# Antibody substitutions against a YcaO domain-containing protein

The target was a YcaO domain-containing protein from Bacillaceae.

Target sequence (residues given without a prefix): MKIRSIRKCVELEVFDIHIKRGFTIIIEVFNRSNDYVGFAMTTYQKYECFTGVGYHKNQKECALAAYNDLLSQISRDCTLK

Starting antibody Fv (heavy chain H:, light chain L:, each numbered sequentially): VH: QVQLVQSGAEVKKPGSSVKVSCKVSGGSDGFHADNWVRQAPGQGLEWMGRIIPFDGNTNYAQKFQGRVTITADESTSTAYMELSSLRSEDTAVYYCARDEYEDYETIWGQGTMVTVSS VL: DIQMTQSPSSLSASVGDRVTITCQASQDISSFLNWYQHKPGKAPNLLISDATYLETGVPSRFSGSGSGTHFTFTISSLQPEDIATYYCQHDEFLRSWTFGQGTKLEIK

All structures and outcomes were computed predictions of the interface, and none was tested experimentally.

## L:phenylalanine 32 to tryptophan

L:Phe32, in CDR-L1, lay against target Lys20, Phe23 and Tyr44. Replacing it with tryptophan was predicted to be damaging. The mutant could not be placed reliably, perhaps because the larger ring crowded this site, and the starting design remained the parent sequence.

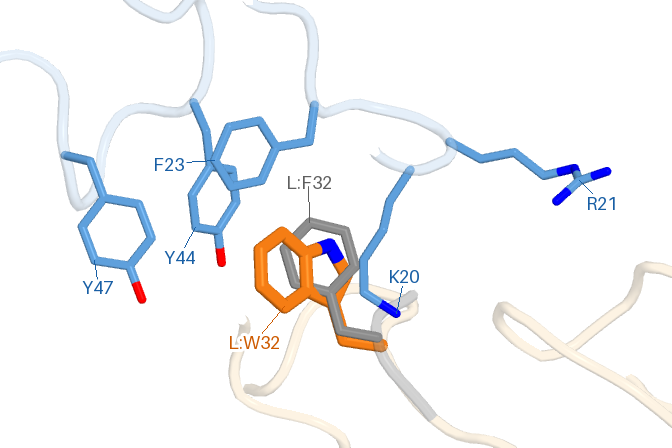
L:phenylalanine 32 to tryptophan near Lys20, Phe23 and Tyr44, with the old side chain gray, the new one orange and target residues blue. Each close-up shows one of several predicted models, with close polar atoms joined by dashes; the text follows the consensus of the predictions, so the two can differ.

## H:arginine 50 to histidine, H:asparagine 57 to serine, L:aspartate 50 to glutamine

In CDR-H2, H:Arg50 grazed Ser75, and H:Asn57 grazed Ser75 and Arg76; L:Asp50, in CDR-L2, rested against Lys20. With all three replaced, the modelled interface deteriorated, and the mutant was discarded. Its position was uncertain. Losing a negative charge beside Lys20 may have mattered, but the substitutions could not be separated.

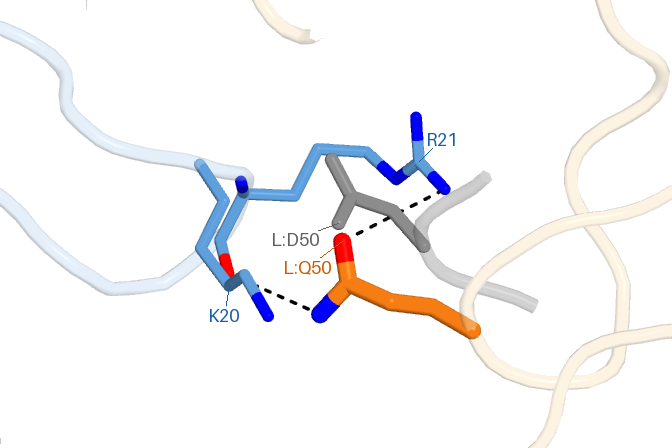
L:aspartate 50 to glutamine beside Lys20 and Arg21.

## H:tyrosine 104 to phenylalanine, L:serine 31 to glutamate, L:phenylalanine 32 to tyrosine

H:Tyr104, in CDR-H3, contacted Ile19, while L:Ser31 had no consistent partner and L:Phe32 met Lys20, Phe23 and Tyr44. The combination was predicted to be tolerated, though it did not displace the parent sequence. H:Phe104 reached Ile19 and Lys20, and L:Glu31 brushed Arg21. L:Tyr32 lost Phe23 but hydrogen-bonded to the Arg21 backbone, so gains and losses may have balanced.

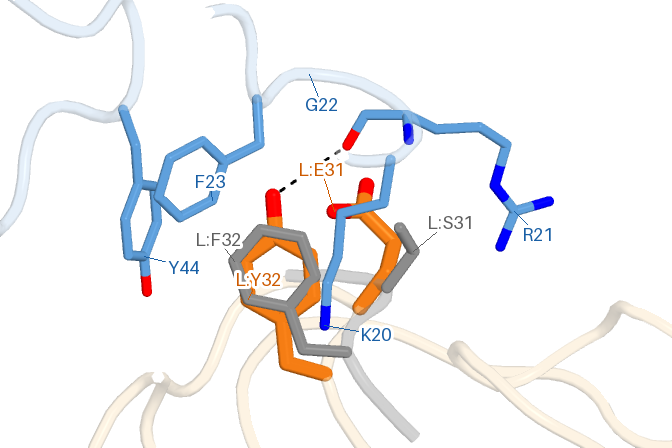
L:phenylalanine 32 to tyrosine and L:serine 31 to glutamate near Lys20, Arg21, Phe23 and Tyr44.

## H:phenylalanine 31 to leucine

H:Phe31, in CDR-H1, sat against Leu71 on the target helix. Leucine here was predicted to be advantageous, and this mutant became the parent sequence. The Leu71 contact persisted, while H:Glu102 gained contact with Ile17 and a hydrogen bond to Tyr67, and L:Ser49 bonded to Arg21. The smaller hydrophobic side chain may have let the antibody settle more closely.

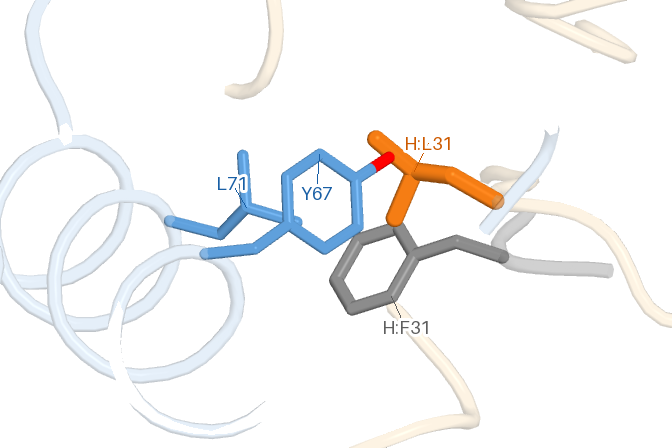
H:phenylalanine 31 to leucine near Tyr67 and Leu71, with the old binder superimposed on the new pose.

## H:tyrosine 104 to histidine, L:serine 31 to asparagine, L:glutamate 92 to leucine

H:Tyr104 now lay along His18, Ile19, Lys20 and Arg21. L:Ser31 still lacked a steady contact, and L:Glu92, in CDR-L3, formed a salt bridge with Lys46. The modelled interface deteriorated sharply, and the mutant was dropped. No dependable pose emerged; the smaller ring and the removal of the charge pair were both plausible causes.

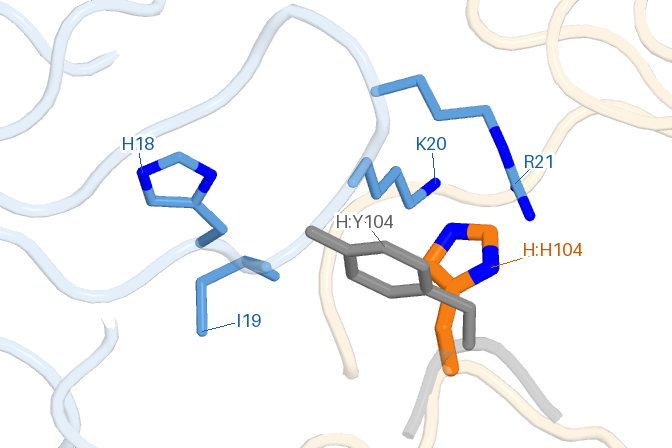
H:tyrosine 104 to histidine beside His18 through Arg21, with the mutant superimposed on the earlier pose.

## H:tyrosine 104 to phenylalanine

This substitution removed only the hydroxyl from the ring covering His18 through Arg21. It was predicted to be severely damaging and was rejected. The mutant had no reliable placement, and no hydrogen bond from the tyrosine explained the loss. Since phenylalanine had been tolerated earlier, its effect apparently depended on the surrounding sequence.

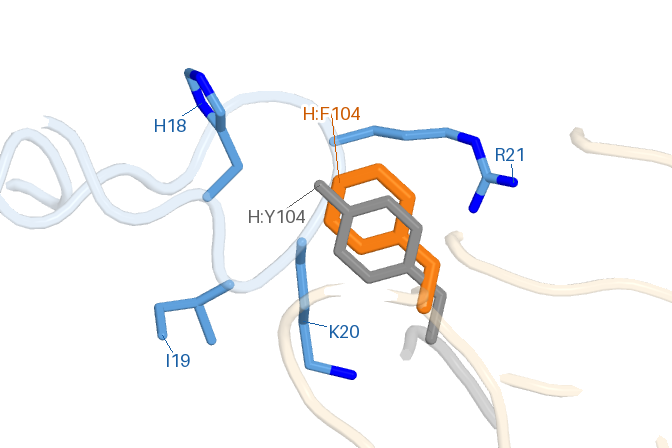
H:tyrosine 104 to phenylalanine beside His18, Ile19, Lys20 and Arg21.

## H:asparagine 57 to threonine

H:Asn57 rested against Arg76. With threonine, the modelled interface deteriorated greatly, so asparagine stayed. The antibody's position became uncertain; a shorter, branched side chain may have suited this particular arrangement of CDR-H2 poorly.

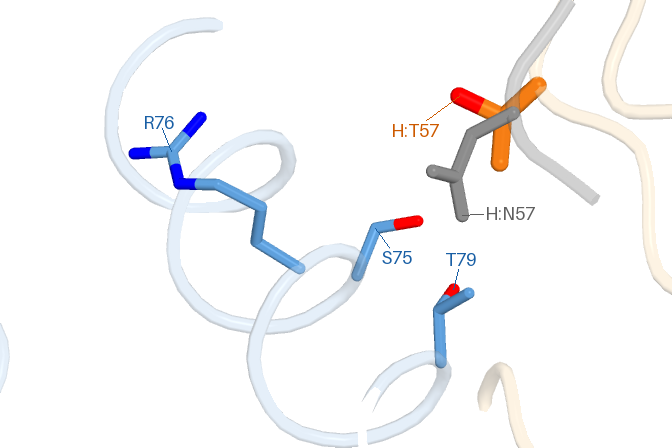
H:asparagine 57 to threonine near Ser75, Arg76 and Thr79.

## L:phenylalanine 93 to leucine

L:Phe93, in CDR-L3, nestled among Ile19, Phe23, Tyr47 and Leu71, with its backbone hydrogen-bonded to Tyr47. Leucine was predicted to be highly damaging and was not retained. No convincing complex formed in the model, possibly because leucine fitted the hydrophobic patch less well in this parent sequence.

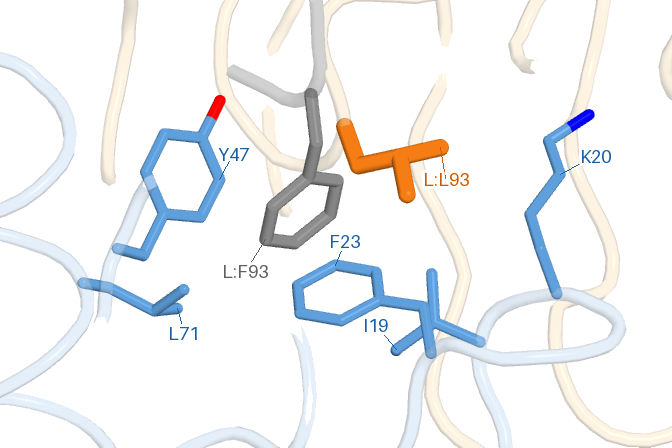
L:phenylalanine 93 to leucine among Ile19, Phe23, Tyr47 and Leu71.

## L:phenylalanine 93 to tryptophan

The same phenylalanine, set among Ile19, Phe23, Tyr47 and Leu71, was next enlarged. Again the modelled interface deteriorated severely, leaving the parent sequence unchanged. The pose was unresolved. Together with the leucine result, this suggested that shape mattered here beyond hydrophobicity alone.

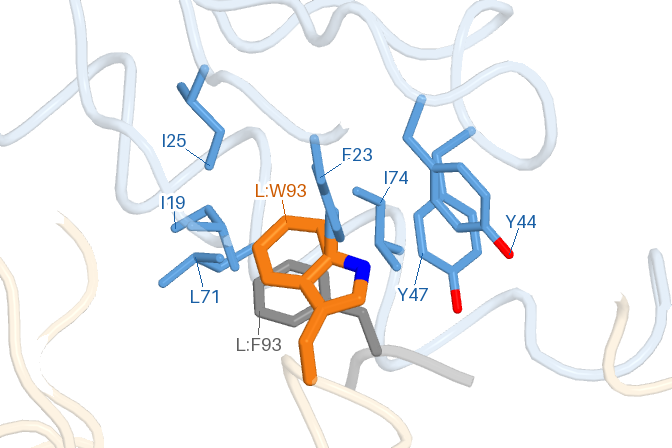
L:phenylalanine 93 to tryptophan near Ile19, Phe23, Tyr47, Leu71 and Ile74.

## H:aspartate 29 to glycine

H:Asp29, in CDR-H1, only grazed Met1. Glycine was predicted to be damaging and was not adopted. The marginal contact persisted, so contacts did not explain the result; added loop flexibility was one possibility.

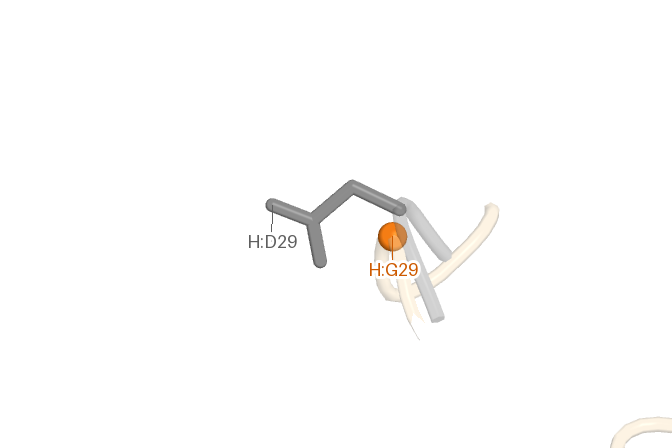
H:aspartate 29 to glycine, with no target residue close enough to be drawn.

## H:tyrosine 101 to tryptophan, L:phenylalanine 32 to leucine, L:glutamate 92 to lysine

H:Tyr101, in CDR-H3, contacted Ile19; L:Phe32 touched Lys20, Phe23 and Tyr44; and L:Glu92 paired with Lys46. A steep deterioration of the modelled interface followed, and the mutant was set aside. It could not be positioned with confidence. Lysine facing Lys46 would be expected to repel it, although either ring replacement could also have contributed.

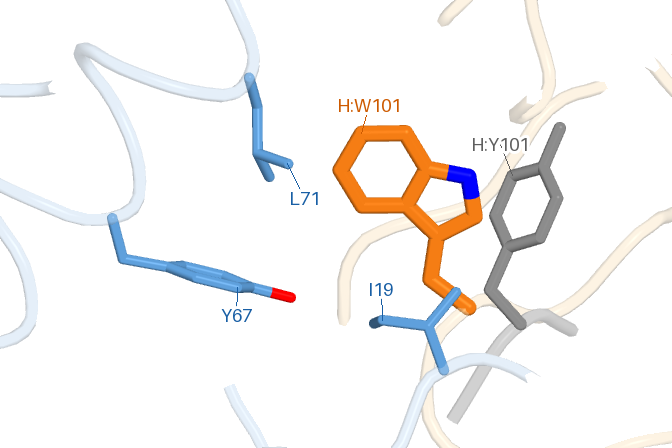
H:tyrosine 101 to tryptophan near Ile19, Tyr67 and Leu71, with the mutant superimposed on the earlier pose.

## H:phenylalanine 54 to arginine, L:serine 31 to lysine, L:aspartate 50 to proline

H:Phe54, in CDR-H2, lay against Asn68, L:Ser31 had no stable partner, and L:Asp50 formed a salt bridge with Arg21. The modelled interface improved, and all three substitutions were carried forward.

The new side chains made modest contacts: H:Arg54 brushed Tyr67, Asn68 and Leu71, L:Lys31 grazed Gly22, and L:Pro50 leaned on Arg21. Elsewhere, L:Phe32 lost Lys20 and Phe23, and L:Ser49 lost its bond to Arg21. However, H:Asp99 gained a salt bridge with Lys20, H:Tyr101 met the same lysine, and H:Glu102 formed a backbone-to-backbone hydrogen bond with Ile19. Closer engagement of the target strand by CDR-H3 probably outweighed the losses, though no single substitution could be credited.

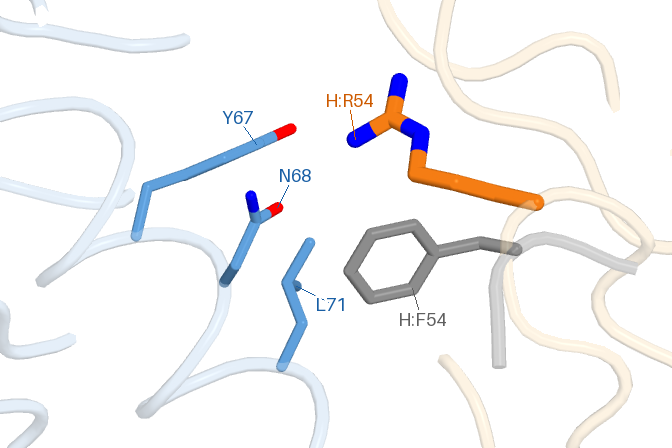
H:phenylalanine 54 to arginine near Tyr67, Asn68 and Leu71.

## H:aspartate 55 to asparagine

H:Asp55, in CDR-H2, had initially paired with Arg76 but by now had no steady contact. Asparagine was predicted to be advantageous and entered the parent sequence. It hydrogen-bonded to Ser75, while H:Asn57 gained a bond to the Ser72 backbone. A neutral amide, able to donate and accept hydrogen bonds, probably suited this polar part of the helix better than an unpaired charge.

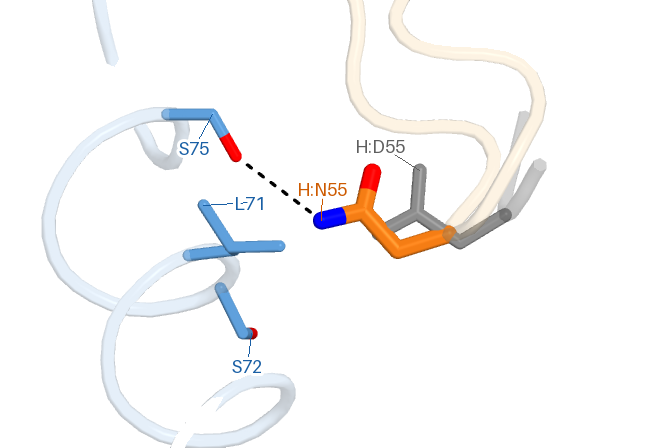
H:aspartate 55 to asparagine near Leu71, Ser72 and Ser75.

## H:asparagine 59 to threonine

H:Asn59, in CDR-H2, made only glancing contact with Cys78 and Thr79. Threonine was predicted to be severely damaging and was discarded. No trustworthy pose remained, a result that such faint contacts did not explain.

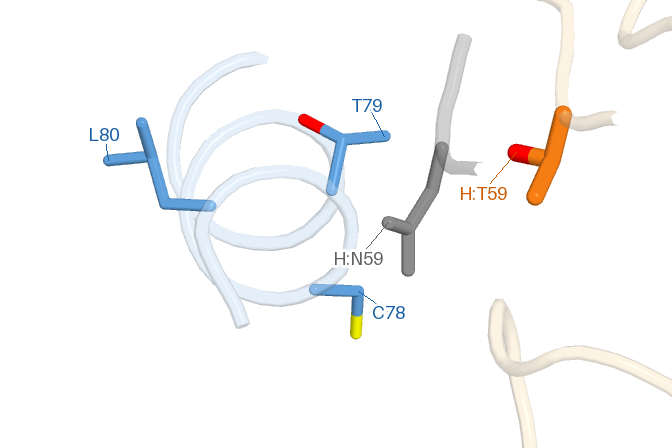
H:asparagine 59 to threonine near Cys78, Thr79 and Leu80.

## H:asparagine 55 to glutamine, L:glutamate 92 to arginine, L:phenylalanine 93 to leucine

H:Asn55 bonded to Ser75, and L:Glu92 engaged Tyr44 by a hydrogen bond and Lys46 by a salt bridge. L:Phe93 now touched Lys20, Phe23 and Tyr44, keeping its backbone bond to Tyr47. The modelled interface deteriorated drastically, and the parent sequence stood. The mutant's placement was uncertain. Charge reversal opposite Lys46 was a likely contributor, but the longer amide and the leucine were also suspects.

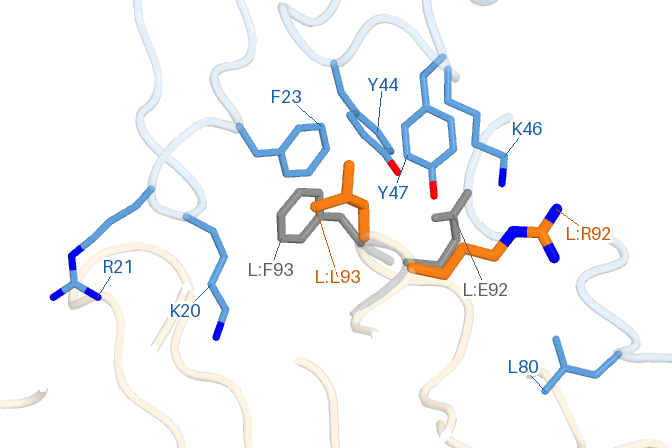
L:phenylalanine 93 to leucine and L:glutamate 92 to arginine near Phe23, Tyr44, Lys46 and Tyr47, with the mutant superimposed on the earlier pose.

## L:phenylalanine 32 to aspartate, L:phenylalanine 93 to leucine, L:leucine 94 to methionine

L:Phe32 lay against Gly22 and Tyr44, L:Phe93 against Lys20, Phe23 and Tyr44, and L:Leu94 against Phe23 and Ile74. This combination was predicted to be strongly damaging and was rejected.

Even so, L:Asp32 hydrogen-bonded to Tyr44, L:Leu93 kept its predecessor's partners, L:Met94 added Leu71, and H:Glu102 and H:Asp103 reached Lys2. These contacts did not account for the outcome, although exchanging two aromatic rings for a charge and a smaller side chain may have loosened the packing.

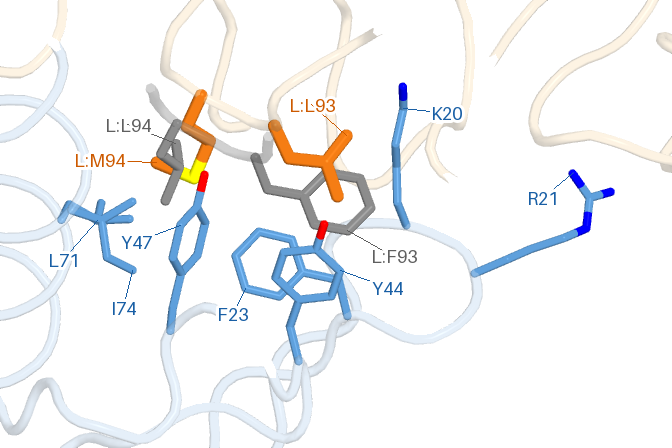
L:phenylalanine 93 to leucine and L:leucine 94 to methionine near Phe23, Tyr44, Leu71 and Ile74.

## H:asparagine 57 to threonine, L:phenylalanine 93 to valine, L:serine 96 to phenylalanine

H:Asn57 hydrogen-bonded to Ser75 and the Ser72 backbone. L:Phe93 contacted Lys20, Phe23, Tyr44 and Tyr47, whereas L:Ser96, also in CDR-L3, had no regular partner. The modelled interface improved, and the substitutions were kept.

H:Thr57 retained the Ser75 bond, L:Val93 retained Phe23 and the backbone bond to Tyr47, and L:Phe96 made no steady target contact. L:Gln27 gained a hydrogen bond to Lys46, and L:Glu92 met Tyr47. CDR-L3 may have been reshaped favorably, but individual contributions were unknown. Threonine, earlier predicted to be damaging on its own, now sat in a loop differently engaged with the helix.

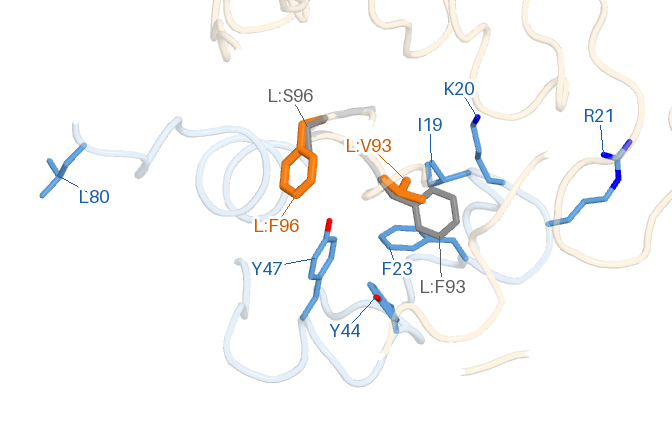
L:phenylalanine 93 to valine and L:serine 96 to phenylalanine near Lys20, Phe23, Tyr44 and Tyr47.

## The final design and the target's preferences

This last mutant was the best overall, with a confidently modelled interface predicted to be far better than the starting one. It carried H:Leu31, H:Arg54, H:Asn55, H:Thr57, L:Lys31, L:Pro50, L:Val93 and L:Phe96.

Final sequence: VH: QVQLVQSGAEVKKPGSSVKVSCKVSGGSDGLHADNWVRQAPGQGLEWMGRIIPRNGTTNYAQKFQGRVTITADESTSTAYMELSSLRSEDTAVYYCARDEYEDYETIWGQGTMVTVSS VL: DIQMTQSPSSLSASVGDRVTITCQASQDISKFLNWYQHKPGKAPNLLISPATYLETGVPSRFSGSGSGTHFTFTISSLQPEDIATYYCQHDEVLRFWTFGQGTKLEIK

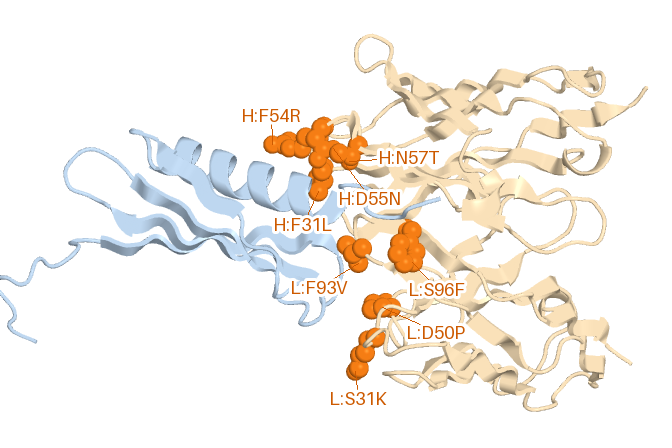
The final complex, with the target pale blue, the binder pale orange and side chains that differ from the start as orange spheres.

Along the target's Ile17 to Arg21 stretch, the predictions favored tyrosines at H:101 and H:104, backbone pairing through H:Glu102, and acidic partners for the basic residues: H:Asp99 and L:Asp91 for Lys20, and L:Glu55 for Arg21. Lys46 was likewise matched by L:Glu92. The surface formed by Phe23, Tyr44, Leu71 and Ile74 suited hydrophobic side chains, namely H:Leu31, L:Phe32, L:Val93 and L:Leu94. Around Ser75, the models favored small, neutral hydrogen-bonding residues at H:55 and H:57, with H:Arg50 and L:Arg95 bonding to the helix backbone.

The predictions argued against tryptophan at L:32 or L:93, leucine at L:93, glycine at H:29 and threonine at H:59. Every mutant lacking L:Glu92 also fared badly, though each carried other substitutions. Phenylalanine at H:104 and threonine at H:57 were disfavored alone but accommodated in combinations on other parent sequences, so their predicted value depended on the rest of the antibody.